Nanobody variants against the DnrO protein

The nanobody covers a largely helical surface of the DnrO protein from Betaproteobacteria. Small and hydrophobic residues make up much of this face, with glutamates, an arginine and a threonine-bearing loop alongside. All structures and binding outcomes described here come from prediction, and none has been measured.

Target sequence: MKSKYLGVLVSVAFLMSGVTQAAGSASEHQHHSHASSAPQTLQLNAGSKWKTDATLRQVMNDINQAMTKALPRIHRNEFSNEGYQALARTIGQEVAHAVEHCKLEPKADGMLHLLIAELMGGAEAMEGKTTASRKAGAVRVREALKAYGKYFQHPGWTVPRG

Starting nanobody: EVQLVESGGGVVQPGGSLRLSCAASGFTSYFLYMYWYRQAAGIERELIASIALAGVTEYVDSVKGRFTISRDNSENTMYLQMNSLRAEDTGLYYCAAKEFDSSGELLEYWGQGTLVTVSS

Backbone model:
């Protein structure tokens, strides 16, 4: 499991931000901040699903399988806090593996990071680390798995209960 | 390296408003989450609001309907609009954010905090 990093950062007020974009003109070449503009919402690739690689498909299969096993007991409110923590750990480890090894084109990677945020947010809620319930965390993960199937090419993809 | 700098804290009367900002620099990837925490004197730091990369928000009950978190992904800047402030909102407000590095390690960053005082 990857550990979190705590550090005290120097609070120096230096803004090299693109504050010059207020009226916004000729800012087209300012588009290259980092790894292309971070998308706000999931989008198709000009009407088609985004390509995946074998690593991503394996990671998503493993998460989907873990969720398929757990959701019936979660739905009945019969899933323990220890069960939620173990499920969250599995999700976190699989996502970390995808981040390290998966090789997608930049735009697909940006779309994938929208899903990664939802998977990790669900996992954090399952661990009791957020304002949401652990069960809401599982629902959030399931919704991310549904969104994955809508936007990414994954032959044979199905979501639990489906 | 990654730095988070909070601003906008100050002294305000009950019922008043403040807007906090958290400006990030030195980022290498995508901040999956950005957070506001608050710490009153003698109490543990508590999460009060979070916002995901796609804009999904969560709040603790004590601030729902009064505080609004938002973010600008193109600038990696986060905001907290605080309305209807109460004495119990007094504390040091911290910005935090999480990203994965290229090796798959989940890193967490913290600002130094900005002080909010609600008193008459």
């Amino acid at each position: 499991m990857k550990s979190k990093y705590l550090g005290v950062l120097v609070s120096v007020a230096f803004l090299m931000s693109g504050v010059t974009q207020a009226a916004g003109s000729a800012s087209e070449h300012q588009h290259h901040s980092h790894a292309s503009s971070a998308p706000q919402t999931l989008q198709l690739n000009a009407g088609s699903k985004w390509k995946t690689d074998a690593t991503l498909r394996q990671v998503m299969n493993d998460i989907n399988q873990a969720m398929t096993k757990a959701l019936p007991r979660i739905h009945r409110n019969e899933f323990s806090n220890e069960g939620y923590q173990a499920l969250a750990r599995t999700i976190g480890q699989e996502v970390a593996h995808a981040v390290e090894h998966c090789k997608l084109e930049p735009k697909a990677d940006g779309m994938l990071h929208l899903l990664i945020a939802e998977l990790m947010g669900g996992a954090e809620a399952m661990e009791g680390k957020t304002t949401a319930s652990r069960k809401a965390g599982a629902v959030r993960v399931r919704e991310a798995l549904k969104a994955y199937g809508k936007y990414f090419q994954h032959p044979g993809w199905t979501v639990p209960r489906g | 390296e990654v730095q988070l700098v909070e601003s906008g804290g100050g002294v305000v009367q009950p019922g008043g408003s403040l807007r906090l900002s958290c400006a990030a620099s030195g980022f290498t990837s995508y901040f999956l989450y950005m957070y506001w925490y608050r710490q009153a004197a003698g109490i543990e730091r508590e999460l009060i609001a979070s916002i995901a990369l796609a804009g999904v928000t969560e709040y603790v009950d004590s601030v729902k309907g009064r505080f609004t978190i938002s973010r600008d992904n193109s600038e990696n800047t986060m905001y907290l609009q605080m309305n209807s402030l109460r004495a119990e909102d007094t504390g040091l407000y911290y910005c935090a954010a999480k990203e994965f590095d290229s090796s798959g390690e989940l890193l967490e960053y913290w600002g130094q905090g900005t002080l909010v005082t609600v008193s008459s």

Residues are numbered sequentially along each chain, not by an antibody scheme. In the starting model, the binder's CDR1 loop lies along the target from Gly110 to Glu124. CDR2 reaches target His113, Leu114, Thr130, Thr131 and Arg140. In CDR3, Lys98 forms a salt bridge with target Glu124, and Phe100 rests on a hydrophobic patch. Each variant is made from the running best, initially this design, and compared with it.

1. Ala52→Ser changes a CDR2 residue that only grazes target Glu118 and Arg140. Predicted binding is improved, and the mutation is carried forward. The binder settles differently, with Ser52 hydrogen-bonded to Glu118. The hydroxyl probably helps by giving the carboxylate a partner while adding little bulk.

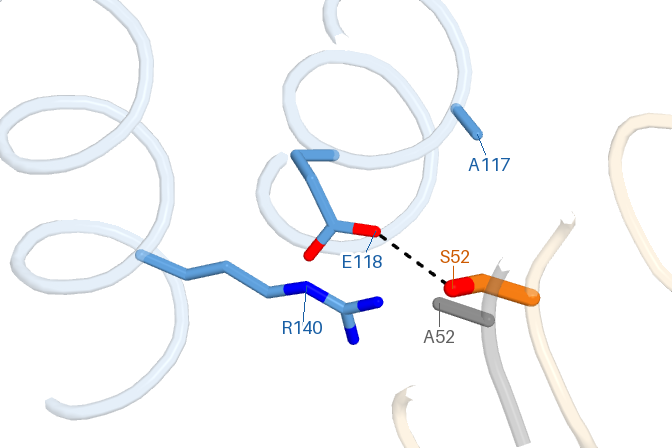
Ala52→Ser near target Ala117, Glu118 and Arg140, with the old side chain in gray, the new one in orange and target residues in blue. Only one of the repeated predictions is pictured each time, with dashes for its possible hydrogen bonds; the description keeps to bonds found in a majority of the models.

2. Glu105→Ile replaces a CDR3 residue that meets target Lys2 in the starting model but has no consistent partner. Predicted binding is unchanged, so Glu105 stays. The binder moves, yet isoleucine finds no lasting contact either, which suggests that there is little here for a hydrophobic group to cover.

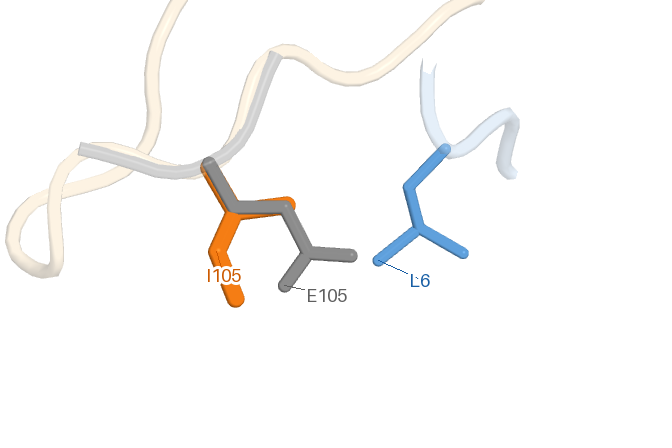
Glu105→Ile near target Leu6, with the earlier binder overlaid on the new pose.

3. Phe31→Ile alters a CDR1 position with no persistent target contact. The variant comes out ahead in the prediction and becomes the running best. The binder's placement changes, but Ile31 does not engage the target either, so direct contacts do not explain the gain.

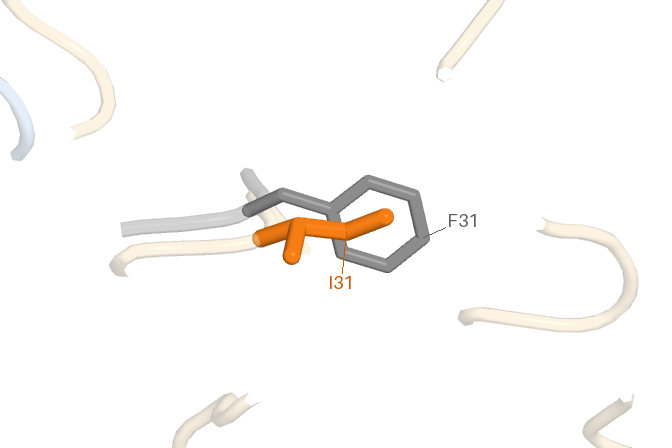
Phe31→Ile, with no target residue near enough to be drawn.

4. Ser103→Gly removes a CDR3 side chain that brushes target Glu100. The prediction puts the variant level with the running best, and it is set aside. Gly103 keeps the same faint contact, while binder Trp110 meets target Tyr5 in an adjusted pose. The serine hydroxyl appears to contribute little.

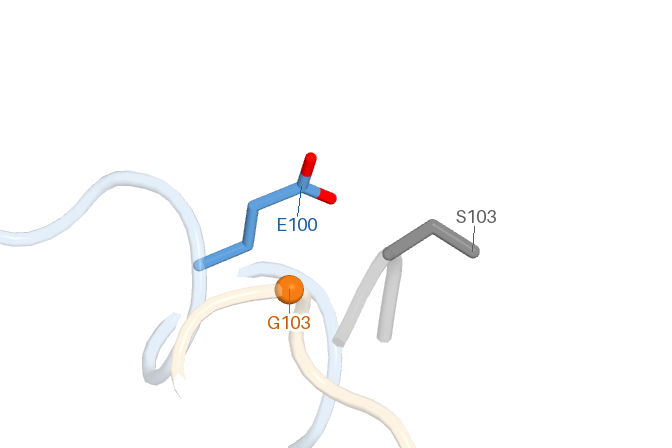
Ser103→Gly beside target Glu100.

5. Ser102→Phe puts an aromatic ring at a CDR3 position in light contact with target Val99 and Glu100. Predicted binding is sharply reduced, and Ser102 is retained. Phe102 lies against a different part of the target, Glu127 and Lys129, while binder Tyr33 loses its packing against Ala117 and its hydrogen bond to Arg140. The ring may be too large for the original site, forcing a less favorable arrangement.

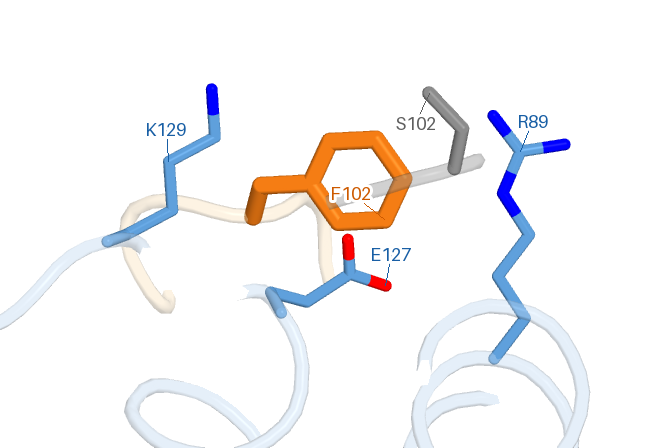
Ser102→Phe with target Arg89, Glu127 and Lys129, the earlier binder overlaid on the new pose.

6. Tyr30→Lys replaces a CDR1 ring that lies over target Gly110 and His113. This variant falls far behind in the prediction and is dropped. In the altered pose, Lys30 keeps only the His113 contact. Glycine leaves the helix backbone exposed, and a flat ring likely covers that surface better than a flexible, charged chain.

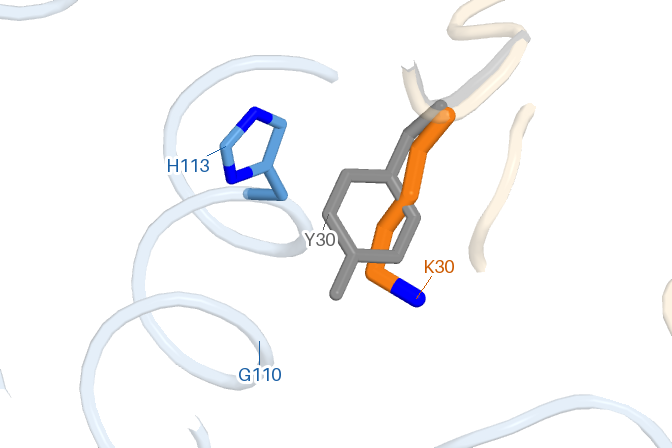
Tyr30→Lys with target Gly110 and His113, the earlier binder overlaid on the new pose.

7. Lys98→His + Ser102→Ala changes both the lysine paired with target Glu124 and the serine that skims Val99 and Glu100. Predicted binding is greatly reduced, and neither mutation is kept. The binder cannot be placed reliably, so its new contacts are unknown. Loss of the salt bridge is a plausible cause, since histidine is shorter and mostly uncharged, but the two mutations are not tested separately.

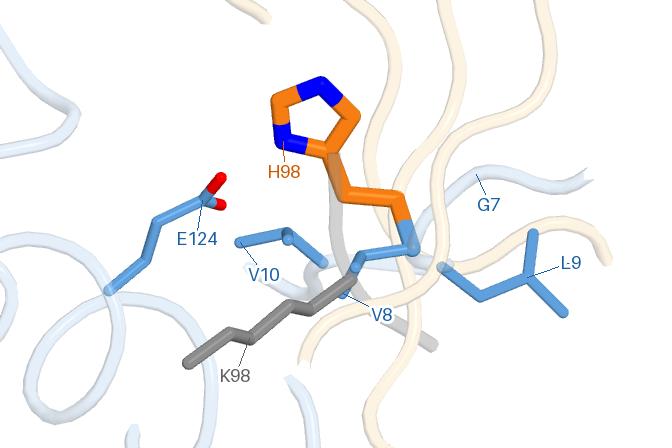
Lys98→His, drawn with target Glu124 and the stretch from Gly7 to Val10.

8. Glu58→Phe replaces a CDR2 carboxylate that forms a salt bridge with target Arg140 and a hydrogen bond with Thr131. The result is a large reduction in predicted binding, and Glu58 remains. No dependable model of the complex emerges. Phenylalanine can make neither of those polar interactions, which probably accounts for the loss.

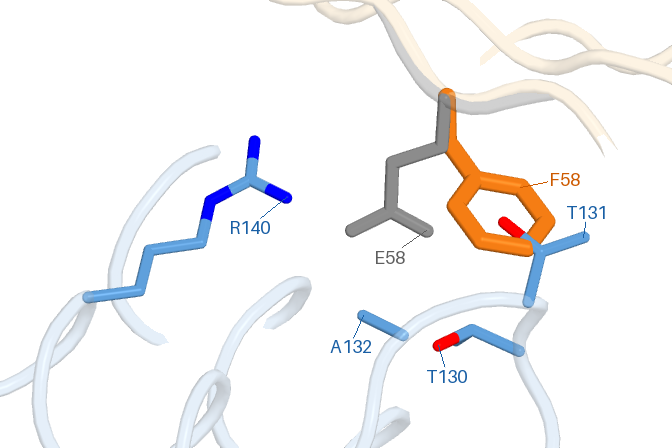
Glu58→Phe with target Thr130, Thr131, Ala132 and Arg140, the variant overlaid on the earlier pose.

9. Asp101→Tyr changes a CDR3 residue in marginal contact with target Val99. Predicted binding is improved, and Tyr101 joins the running best. The tyrosine itself still only grazes Val99, but the binder repositions. Its Tyr30 gains a hydrogen bond to target Asp109, its Leu53 meets Ala38, and its Ala54 meets Leu114. Meanwhile, binder Leu32 leaves target Ile116, and hydrogen bonds from binder Tyr33 to Arg140 and binder Glu58 to Thr131 disappear. The benefit may be indirect, through loop shape or removal of a negative charge, but these mixed changes do not settle the cause.

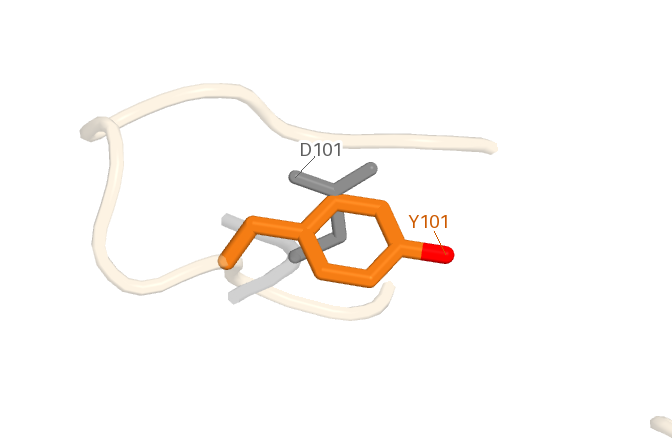
Asp101→Tyr, with no target residue within drawing range.

10. Tyr33→Leu + Val56→Tyr alters two loops. In CDR1, Tyr33 rests on target Ala117 and Gly121 and hydrogen-bonds to their backbone, while Val56 in CDR2 lies against target Glu118. The pair comes out ahead in the prediction, and both mutations are kept. Leu33 now sits on Met120 and Gly121, and Tyr56 spans Glu118 and Arg140. In the new pose, binder Leu32 regains target Ile116, binder Tyr35 hydrogen-bonds to Glu124 as it does in the starting model, and framework Leu47 reaches Thr130. Contacts from binder Tyr30 to Asp109, Leu53 to Ala38 and Asn73 to the Pro39 backbone are lost. Leucine plausibly suits the nonpolar methionine, and tyrosine offers a broad face to the charged side chains, but neither mutation can be credited alone.

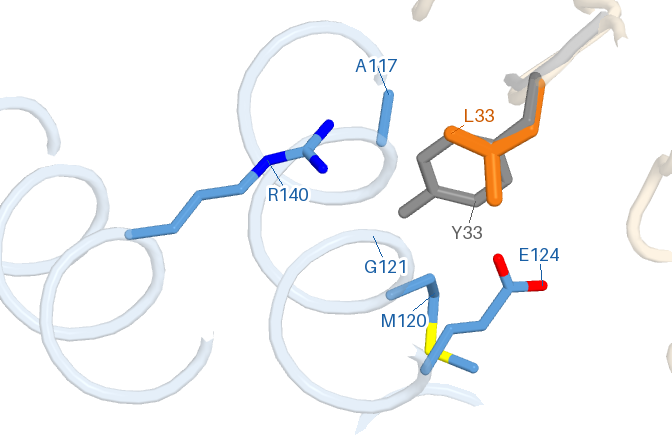
Tyr33→Leu with target Ala117, Met120, Gly121, Glu124 and Arg140, the earlier binder overlaid on the new pose.

11. Ser102→Asn returns to the serine at the edge of target Val99 and Glu100. Predicted binding is unchanged, and the running best stands. After some movement of the binder, Asn102 makes only glancing contact with Glu100. Taken with the phenylalanine result, this suggests that the position accepts a modest polar group more readily than a large ring.

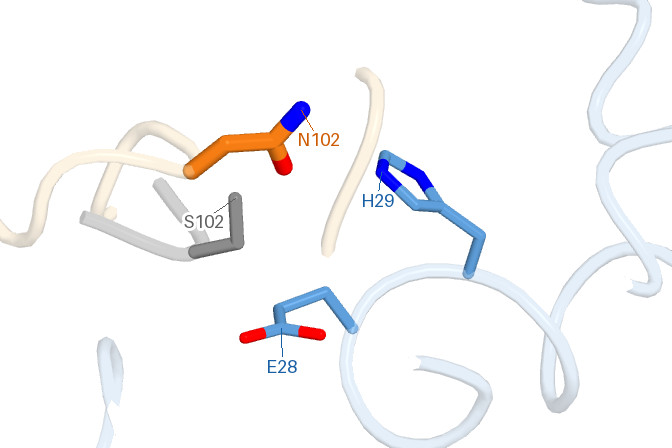
Ser102→Asn, drawn with target Glu28 and His29.

12. Thr28→Tyr enlarges a CDR1 residue that has no regular target partner. The variant is neither ahead nor behind in the prediction and is not adopted. With the binder repositioned, Tyr28 lies against target His32, and binder Asn73 against Gln40. These contacts fall outside the main helical surface, where extra packing may be worth little.

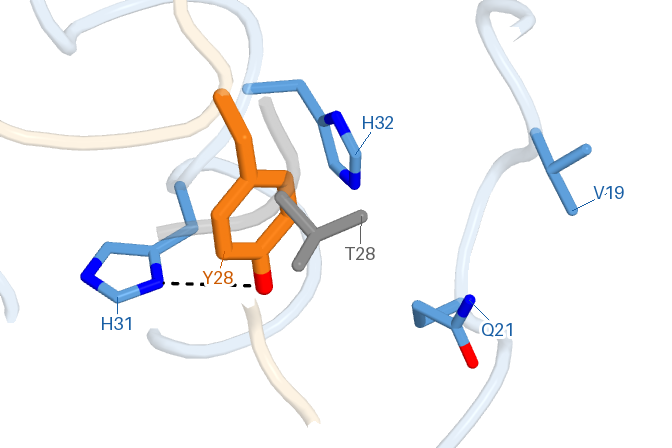
Thr28→Tyr near target Val19, Gln21, His31 and His32.

13. Ala54→Phe enlarges a CDR2 side chain that sits against target Leu114 and Glu118. Predicted binding is strongly reduced, so alanine is kept. The prediction gives no trustworthy placement for this variant. A likely explanation is that a space fitted by a methyl group cannot hold a phenyl ring as well.

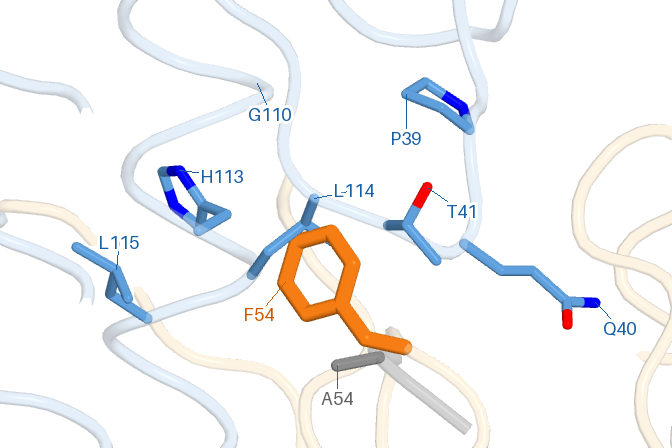
Ala54→Phe with target residues including Gln40, His113 and Leu114, the variant overlaid on the earlier pose.

14. Leu32→Ile moves the branch point of a CDR1 side chain resting on target Ile116 and Ala117. The prediction shows no appreciable change in binding, and Leu32 stays. Ile32 keeps both contacts and adds Met120 as the binder adjusts. Either aliphatic shape seems able to cover this hydrophobic patch.

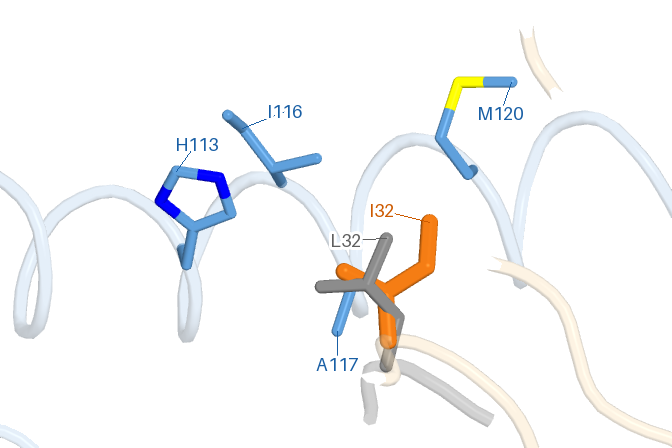
Leu32→Ile among target His113, Ile116, Ala117 and Met120.

15. Ala54→Asp + Tyr56→Glu places two acids in CDR2, where the alanine contacts target Leu114 and Glu118 and the tyrosine contacts Glu118 and Arg140. The variant comes out far behind in the prediction and is discarded. Both new carboxylates lie close to Glu118, and position 56 no longer rests on Arg140. The displaced binder also loses its Leu33 contact with Met120 and its hydrogen bonds from Tyr35 to Glu124 and from the Tyr59 backbone to Thr131, although its Leu106 now meets Met120 and Glu124. Charge repulsion is the likely cause, with each mutation's share unresolved.

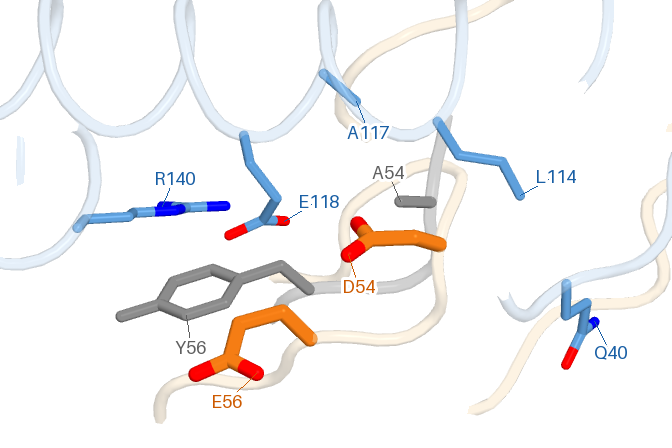
Ala54→Asp + Tyr56→Glu near target Gln40, Leu114, Ala117, Glu118 and Arg140.

16. Ser29→Gln lengthens a CDR1 residue that just reaches target His113. Predicted binding holds level, and the mutation is not carried forward. In the resulting pose, Gln29 has no stable target contact, so the serine's faint one was probably dispensable.

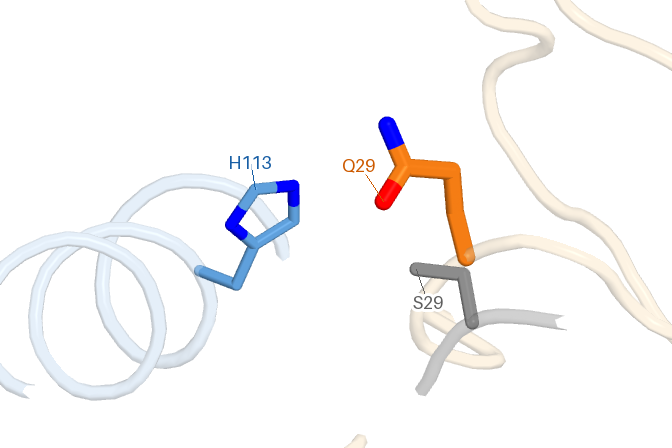
Ser29→Gln near target His113.

17. Phe27→Asn exchanges a CDR1 ring with no sustained target contact for a small amide. Predicted binding is unchanged, leaving the running best in place. The binder's position changes, but Asn27 also lacks a consistent partner, in keeping with a position that adds little to the interface.

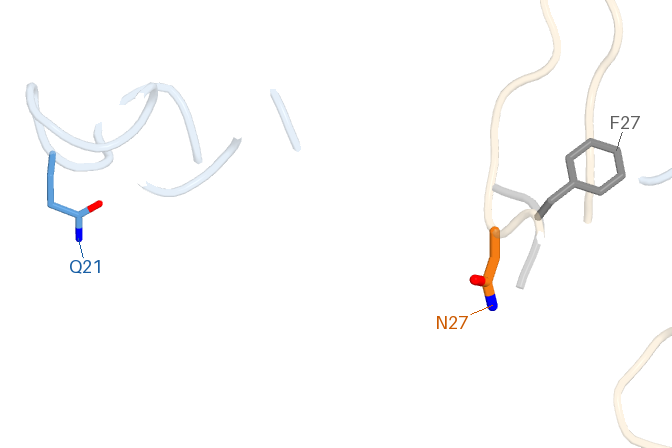
Phe27→Asn, drawn with target Gln21.

The best design overall is variant 10, which carries Phe31→Ile + Tyr33→Leu + Ala52→Ser + Val56→Tyr + Asp101→Tyr. Its predicted binding is greatly improved over the start, and its interface is modelled with confidence.

Final nanobody: EVQLVESGGGVVQPGGSLRLSCAASGFTSYILLMYWYRQAAGIERELIASISLAGYTEYVDSVKGRFTISRDNSENTMYLQMNSLRAEDTGLYYCAAKEFYSSGELLEYWGQGTLVTVSS

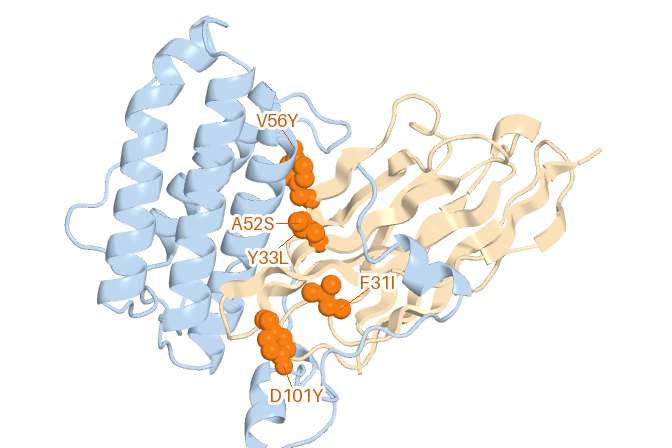
The whole final complex, with the target in pale blue, the binder in pale orange and side chains that differ from the start as orange spheres.

The predictions favor a binder that covers the target's helical face with aromatic and aliphatic side chains. These include a ring at binder position 30 over Gly110 and His113, and leucine or isoleucine at 32 over Ile116 and Ala117. Binder Leu33, on Met120 and Gly121, and Tyr56, across Glu118 and Arg140, are supported only as a pair. Binder Leu53 covers His113 and Leu114, and Phe100 covers Val95, Ala96, Val99, Ile116 and Met120, although no variant tests either position.

Around this core, the predictions favor matched polar groups: a small hydroxyl at binder position 52 for target Glu118, an acid at 58 for Arg140 and the threonine loop, and probably lysine at 98 for Glu124, which binder Tyr35 also engages. Binder Ile31 and Tyr101 are preferred for reasons their own contacts do not reveal. The changes to avoid are a bulky ring at 54 or 102, paired acids at 54 and 56 beside target Glu118, and loss of the ring at 30 or the acid at 58. The mutations tried at peripheral positions 27, 28, 29, 103 and 105 leave predicted binding about where it is.